# Designing a minibinder against a fimbrial usher protein

The surface this binder covers is a patch of β-strands, with aromatic side chains near its middle and charged residues around its edge. It belongs to the CFA/I fimbrial subunit C usher protein of the Klebsiella/Raoultella group, and the sequence may represent just one domain.

Target: MVNTNFSGKGRMMAQINGQNYPLTGKSNFISLPPYAEYKVELMNDKNSEDSVDIVNGRRNKVVLYPGNVSVINPEIKQLVTVFGRVKDRRGGYYANADIHNHIGKTRTDELGEFAMDVDKRYPVITLVDKFGGICEVDLDLREAKGAVWVGEIPCEIQQQTASVTGDIKNVY

Starting binder: MSESEAEAMLERFLRRLEQAVDRGEKSSEELLRMLRFLMNKAERYGHSHKFRSRFRRLLRRIRRRQ

In silico complex, binder last:
């Protein structure tokens, strides 16, 4: 008997020696013949609406004997990998800018593109440009799962505005 | 970000793209944009050799959907 215990949302599956078993609750009891070794791989059910990431305990080996119960306790988080491009107010992009959230940080590339994990429970990212300007963006990830391209994200921070050089040139 | 953190990130993000392709999710345009970002990231941090075959296979699979 294999006893698996999950802490997370959505439907998951255990693949055990090539067969799939649905995991619909926190505790899932799977009865298997004794005197055998089982390779257990945990995965998302492809029909699941929720995105879960199996951080630890995805693959397990279990040997069963009569009367024992093997317990599998994976670590699961609900993260979405967000890919996007951060746009300034002039139609350009913030290249090589820092982006952070409460989980971690990254930088945009030369095209203003980034990728980072975002917790669906706190879907906020903060951009800091090279001049220390800040913008904070709330992402709508309510229906997102796995990886998502959120497109071009407008980020309106004050840019250092060039002076009107015409007025300066006309110093009398 | 350290090199080891970048490698772990690349593995996690690439796995999510592979899952999306396996499930027939996302448009080919979205997948190609995300994959290109990961390929460029891997090159920047010197991890391209570790992911090259998976990048090539995934790219081929995405292009077949076009």
């Amino acid at each position: 008997m294999v006893n698996t215990n999950f802490s997370g949302k959505g439907r998951m599956m255990a693949q055990i020696n090539g067969q799939n078993y649905p995991l619909t609750g926190k505790s899932n009891f799977i009865s298997l013949p004794p005197y055998a070794e089982y390779k257990v791989e945990l995965m998302n059910d492809k029909n699941s609406e929720d995105s879960v990431d199996i951080v630890n305990g995805r693959r397990n080996k279990v040997v069963l004997y009569p009367g024992n119960v093997s317990v599998i306790n994976p670590e699961i988080k609900q993260l979405v990998t967000v890919f996007g491009r951060v746009k300034d107010r002039r139609g350009g992009y913030y290249a090589n800018a820092d982006i952070h959230n409460h989980i971690g940080k990254t930088r945009t590339d030369e095209l203003g593109e980034f990728a980072m994990d975002v917790d669906k429970r706190y879907p906020v990212i903060t951009l800091v440009d090279k001049f220390g300007g800040i913008c904070e963006v709330d992402l709508d990830l309510r229906e997102a799962k796995g990886a998502v391209w959120v497109g071009e994200i407008p980020c309106e921070i004050q840019q250092q505005t060039a002076s009107v050089t015409g007025d300066i040139k006309n110093v009398y | 970000m350290s090199e080891s953190e970048a490698e772990a990130m690349l593995e996690r993000f690439l796995r999510r793209l592979e899952q999306a392709v396996d499930r027939g999710e996302k448009s080919s345009e979205e997948l190609l944009r995300m994959l290109r970002f990961l390929m460029n990231k891997a090159e920047r941090y010197g991890h391209s050799h570790k992911f090259r075959s998976r990048f090539r296979r995934l790219l081929r699979r995405i292009r077949r959907r076009q």

The binder has 66 residues in three helices. Helix 1 lies over the target's Thr81, Ala115 and Asp117, while helix 2 covers its Phe83 and Trp149 and reaches Glu110. All structures here are computed, and designs are judged by prediction rather than by measured affinity.

Each step makes substitutions in the binder and is compared with the working design, the best one so far.

## 1. Phe13Leu

Phe13Leu is a poorer predicted binder and is not kept. The helix 1 phenylalanine touches the target's Thr81, Phe83, Ala115, Met116 and Asp117. Leucine is also hydrophobic but probably covers this broad patch less well than a flat ring, and the variant cannot be placed reliably.

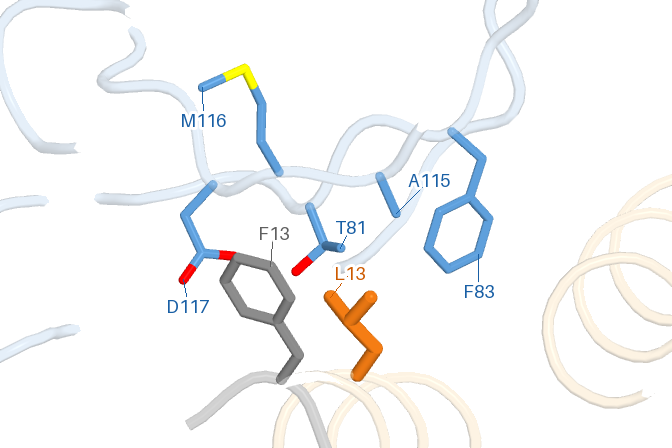
Phe13Leu beside target Thr81, Phe83, Ala115, Met116 and Asp117, with the old side chain gray, the new one orange and the target blue. Each close-up shows one of several predicted models, with close polar atoms joined by dashes; the discussion ignores those that don't recur across predictions.

## 2. Leu38Gln

With Leu38Gln, predicted affinity falls sharply, so leucine stays. This helix 2 residue rests against the target's Phe83. No dependable complex emerges with glutamine, whose polar amide is likely a poor partner for that ring.

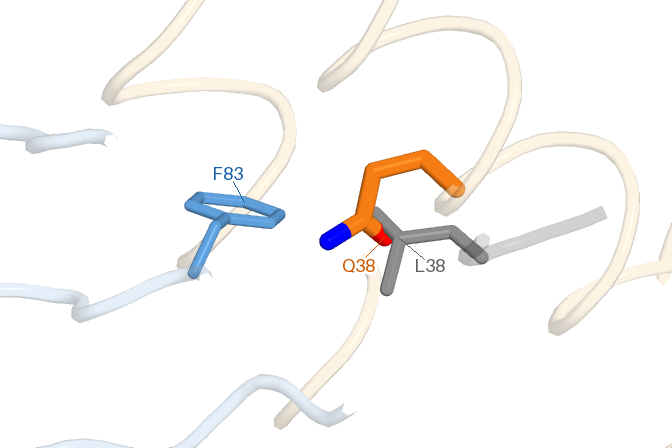
Leu38Gln near target Phe83.

## 3. Lys26Trp

Lys26Trp is expected to hurt and is dropped. From the loop between helices 1 and 2, lysine hydrogen-bonds to the backbone of the target's Ala147. A rigid indole probably cannot reproduce that reach, and the binder's position becomes uncertain.

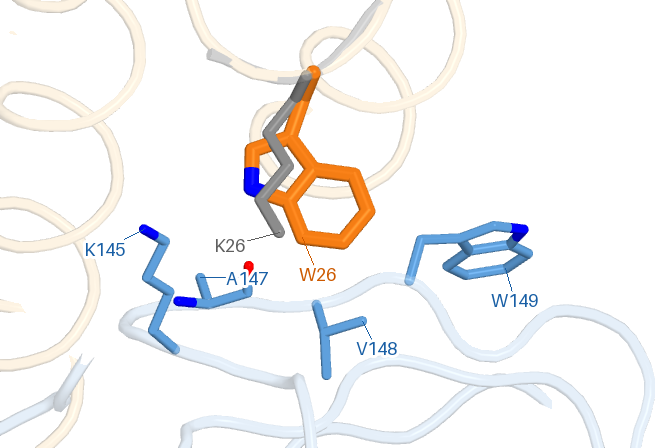
Lys26Trp, laid onto the earlier pose, by target Lys145, Ala147, Val148 and Trp149.

## 4. Arg16Gly/Arg33Lys/Arg44Gln

Arg16Gly/Arg33Lys/Arg44Gln gives a much poorer predicted binder and is discarded. Arg16, in helix 1, pairs with the target's Asp117, hydrogen-bonds to Thr81 and touches Gly146. In helix 2, Arg33 lies against the target's Trp149 and Arg44 pairs with its Glu110. Two salt bridges become impossible and glycine may loosen the helix, but no single cause is isolated.

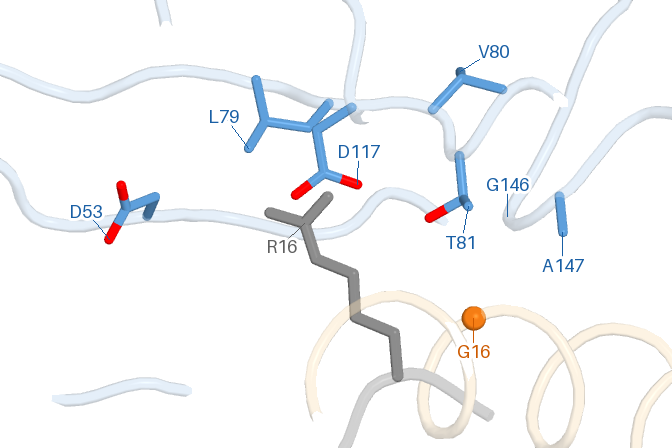
Arg16Gly among target residues including Thr81, Asp117 and Gly146.

## 5. Leu17Val/Glu30Leu/Arg33His

Predicted affinity drops steeply for Leu17Val/Glu30Leu/Arg33His, and none is retained. Leu17, in helix 1, grazes the target's Ala147, while Glu30 and Arg33 in helix 2 both contact its Trp149. Reshaping that contact could matter, as could valine's low helix propensity. Without a trustworthy model, these possibilities remain open.

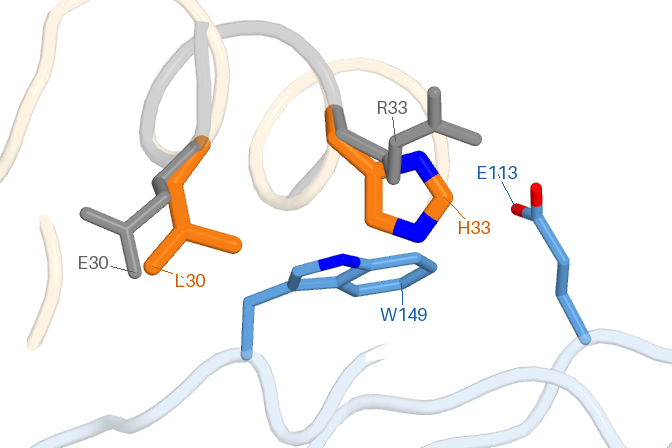
Glu30Leu and Arg33His, laid onto the earlier pose, by target Glu113 and Trp149.

## 6. Arg16Glu

Arg16Glu is expected to hurt badly, so arginine remains. The substitution replaces the partner of the target's Asp117 and Thr81 with an acid, and the complex is no longer modelled reliably. This particular design may depend on the salt bridge to hold its position.

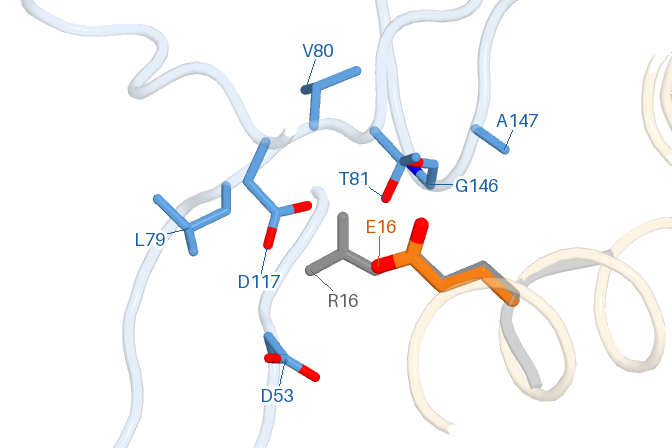
Arg16Glu, laid onto the earlier pose, near target Asp53, Thr81 and Asp117.

## 7. Arg23Glu/Lys26Tyr/Arg33Asp

Arg23Glu/Lys26Tyr/Arg33Asp is a far poorer predicted binder and is set aside. Arg23, in helix 1, has no lasting target contact here, but Lys26 bonds to the target's Ala147 and Arg33 meets its Trp149. Trading three positive charges for two acids and a ring may suit this largely acidic edge poorly, though the effects cannot be separated.

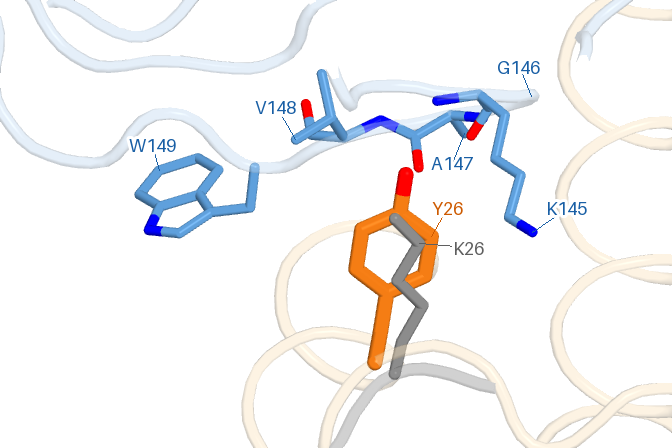
Lys26Tyr, laid onto the earlier pose, beside target residues Lys145 through Trp149.

## 8. Arg33His/Phe37Trp/Leu38Gln

Arg33His/Phe37Trp/Leu38Gln brings a large fall in predicted affinity and is rejected. Phe37, in helix 2, sits against the target's Phe83, Glu113, Phe114 and Ala115, and its neighbours at 33 and 38 touch Trp149 and Phe83. Tryptophan might crowd this site, but Leu38Gln alone already causes a large predicted loss, so we learn little about the other two.

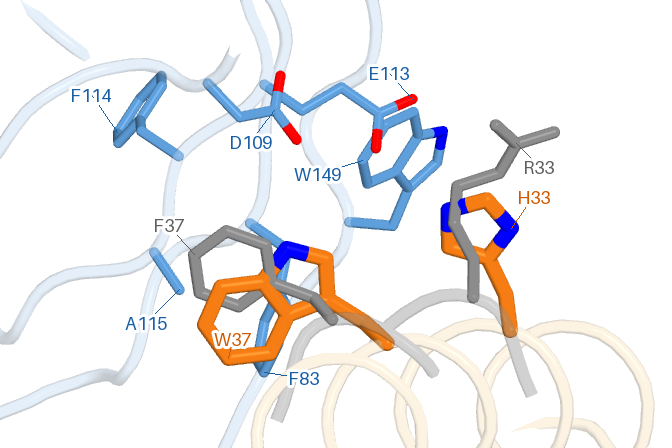
Phe37Trp and Arg33His among target residues including Phe83, Glu113, Phe114 and Trp149.

## 9. Phe37His

Phe37His alone is expected to hurt severely, and phenylalanine stays. Histidine keeps a flat ring but is smaller and more polar, and no convincing complex forms in the prediction. The surface around the target's Phe83 and Ala115 appears to need more than aromaticity.

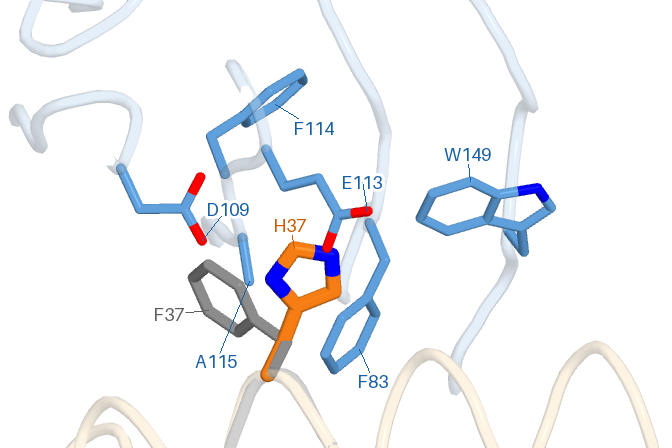
Phe37His, laid onto the earlier pose, near target Phe83, Glu113, Phe114 and Ala115.

## 10. Phe13Tyr/Gln19Lys/Arg54Leu

Phe13Tyr/Gln19Lys/Arg54Leu is a better predicted binder and becomes the working design. Tyr13 keeps a ring against the target's Thr81 and Ala115, although it touches fewer residues than phenylalanine did. In helix 1, Lys19 reaches the target's Glu49, a plausible partner for a cation, where glutamine had no persistent contact. Position 54, in helix 3, stays clear of the target. The credit belongs to the set.

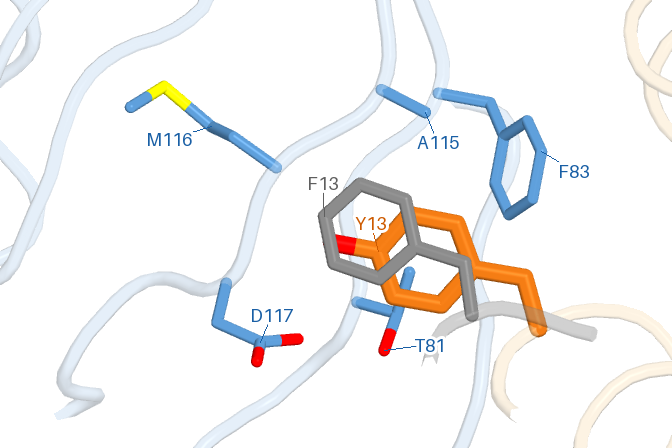
Phe13Tyr beside target Thr81, Phe83, Ala115, Met116 and Asp117.

## 11. Glu30Asp

Predicted affinity rises with Glu30Asp, which is carried forward. The shorter acid still contacts the target's Trp149. Elsewhere, the binder's Tyr13 now lies against the target's Asp117 and hydrogen-bonds to its backbone. A small shift in seating may be responsible, since the local contact does not explain the gain.

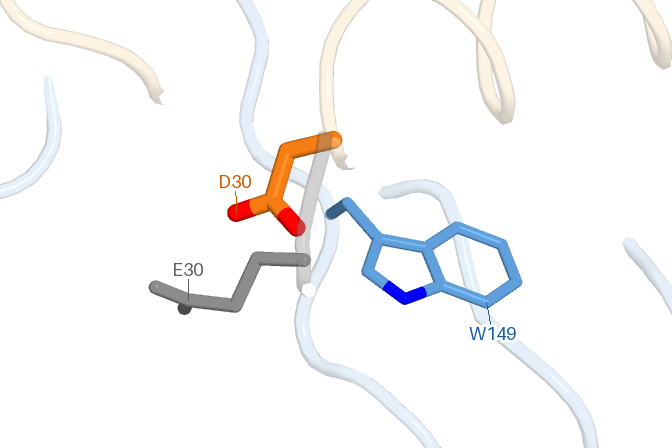
Glu30Asp next to target Trp149.

## 12. Arg12Tyr/Asp30Ser/Arg33Glu

Arg12Tyr/Asp30Ser/Arg33Glu lowers predicted affinity, leaving the working design unchanged. In helix 1, Tyr12 exchanges arginine's salt bridge with the target's Asp117 for a hydrogen bond and packing. Ser30 only brushes the target's Trp149. Glu33 keeps its Trp149 contact and avoids arginine's like-charge approach to the target's Arg85, but faces Glu113, with which arginine formed a salt bridge.

The binder's Tyr13 also loses its Asp117 contacts, while Arg16 gains a bond to the target's Gly146 backbone. The lost charge pairs are a plausible but unproven cause.

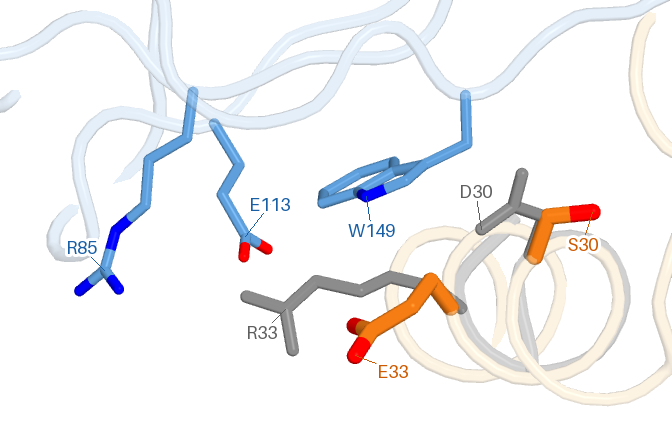
Arg33Glu and Asp30Ser near target Arg85, Glu113 and Trp149.

## 13. Leu17Lys

Leu17Lys makes a much poorer predicted binder and is not adopted. Leucine's light contact with the target's Ala147 hardly explains why the placement becomes unreliable. Lysine may bring a charge into a sheltered space or disturb packing between the binder's helices.

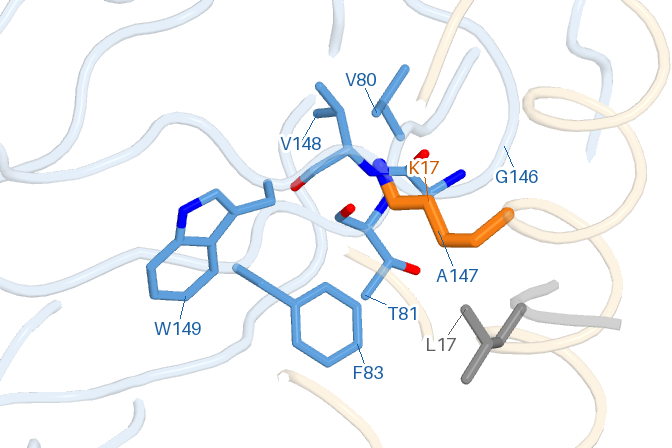
Leu17Lys, laid onto the earlier pose, near target Thr81, Phe83 and Ala147.

## 14. Arg16Glu

On the current working design, Arg16Glu leaves predicted affinity about level and is not kept. Arginine's salt bridges to the target's Asp53 and Asp117 and its hydrogen bond to Thr81 give way to faint contacts with Ser51, Thr81, Gly146 and Ala147. Meanwhile, the binder's Glu25 pairs with the target's Lys145.

Compare step 6. The new pair and the substitutions adopted since may compensate, so a substitution's cost can depend on the rest of the design.

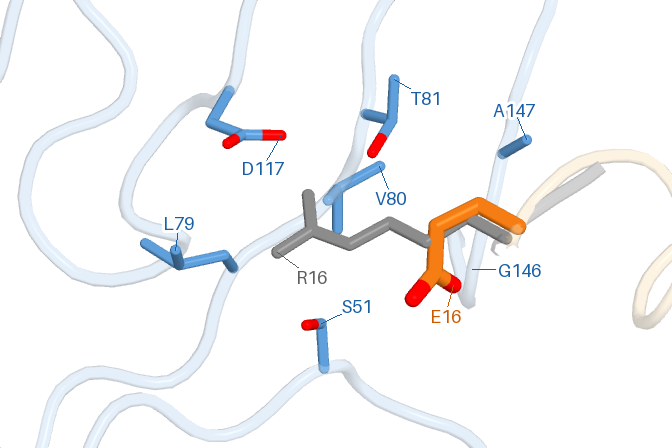
Arg16Glu near target Ser51, Thr81, Asp117, Gly146 and Ala147.

## 15. Ala20Lys

Ala20Lys is expected to hurt greatly, so alanine is retained. This helix 1 methyl group just reaches the target's Ala147. The variant has no well-defined placement, perhaps because a long, charged chain finds too little room there.

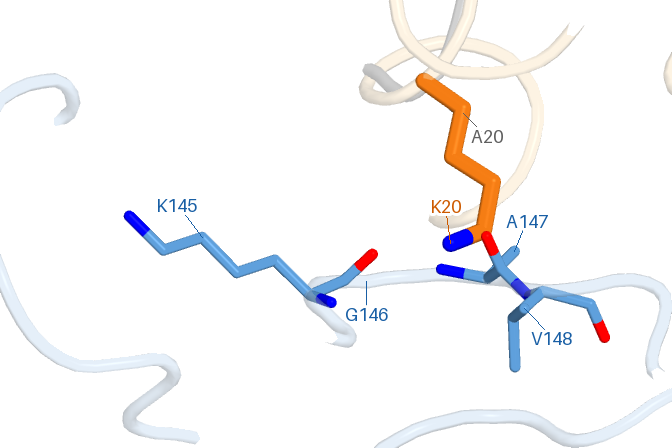
Ala20Lys, laid onto the earlier pose, beside target residues Lys145 through Val148.

## 16. Asn40Arg

Asn40Arg is expected to help and joins the working design. Asparagine, in helix 2, makes no lasting target contact. Arginine forms salt bridges with the target's Asp109 and Glu113 and lies along Leu111. Its length and charge suit this acidic edge, apparently outweighing the loss of Tyr13's hydrogen bond to the target's Asp117 backbone.

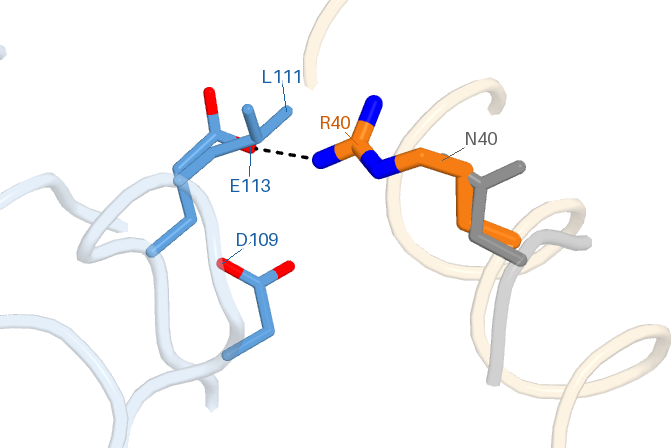
Asn40Arg with target Asp109, Leu111 and Glu113.

## 17. Ser53Ala

Ser53Ala makes little difference to predicted affinity, and serine stays. Neither side chain at this helix 3 position engages the target, which fits the neutral result.

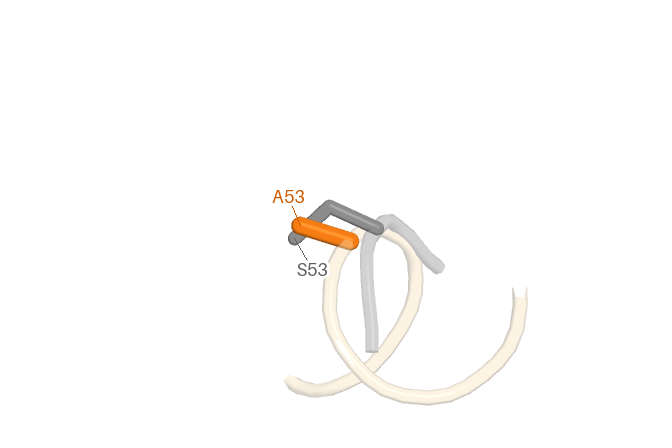
Ser53Ala, with no target residue close enough to draw.

## 18. Tyr13Ser/Lys26Phe/Met34Ser

Predicted affinity falls a long way with Tyr13Ser/Lys26Phe/Met34Ser, which is discarded. Tyr13 covers the target's Thr81, Phe83, Ala115 and Asp117, and Met34, in helix 2, spans its Phe83, Ala147, Val148 and Trp149. Serines offer far less surface, and phenylalanine cannot make Lys26's hydrogen bond to the target's Ala147. Any of these could contribute.

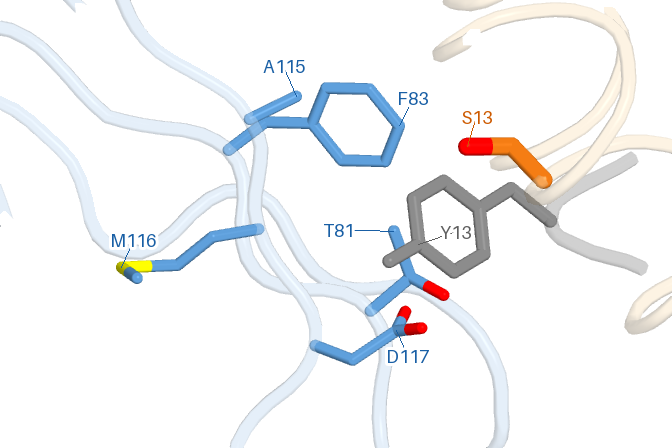
Tyr13Ser beside target Thr81, Phe83, Ala115, Met116 and Asp117.

## The resulting design

The best design comes from step 16 and carries Phe13Tyr/Gln19Lys/Glu30Asp/Asn40Arg/Arg54Leu. It is a far better predicted binder than the start, with a confidently modelled interface.

Final binder: MSESEAEAMLERYLRRLEKAVDRGEKSSEDLLRMLRFLMRKAERYGHSHKFRSLFRRLLRRIRRRQ

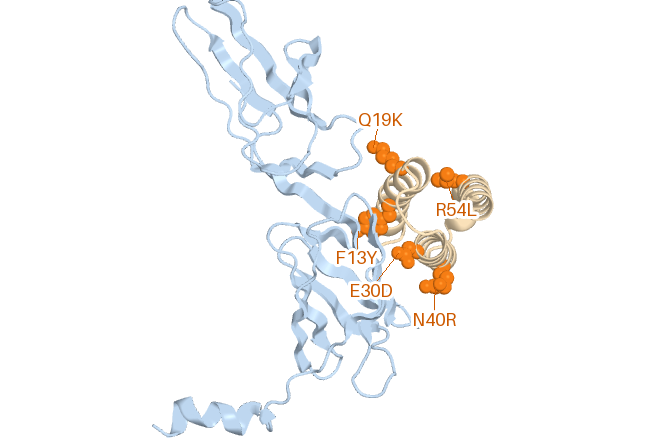
The final complex, with the target pale blue, the binder pale orange and side chains that differ from the start as orange spheres.

## What this target wants

The predictions favor a hydrophobic centre over the target's Phe83 and Ala115, with a large aromatic ring at binder position 13, phenylalanine at 37 and leucine at 38. Met34 completes this cluster, although it is never changed alone. Beside the target's Trp149, aspartate is preferred to glutamate at binder position 30, with Arg33 alongside.

Around the edge, they favor long, positive side chains, most clearly Arg40 facing the target's Asp109 and Glu113. In the final model, binder Arg12 and Arg16 pair with Asp117, Arg23 with Glu49, and Arg44 with Glu110. The binder's Lys19 bonds to the target backbone at Lys46 and Ser48, and Lys26 does so at Ala147. Most of these pairings are not tested singly, and the need for Arg16 depends on context.

The predictions argue against smaller or more polar replacements at binder positions 37 and 38, leucine at 13, tryptophan at 26, and lysine at 17 or 20, where even a light contact seems to leave little freedom.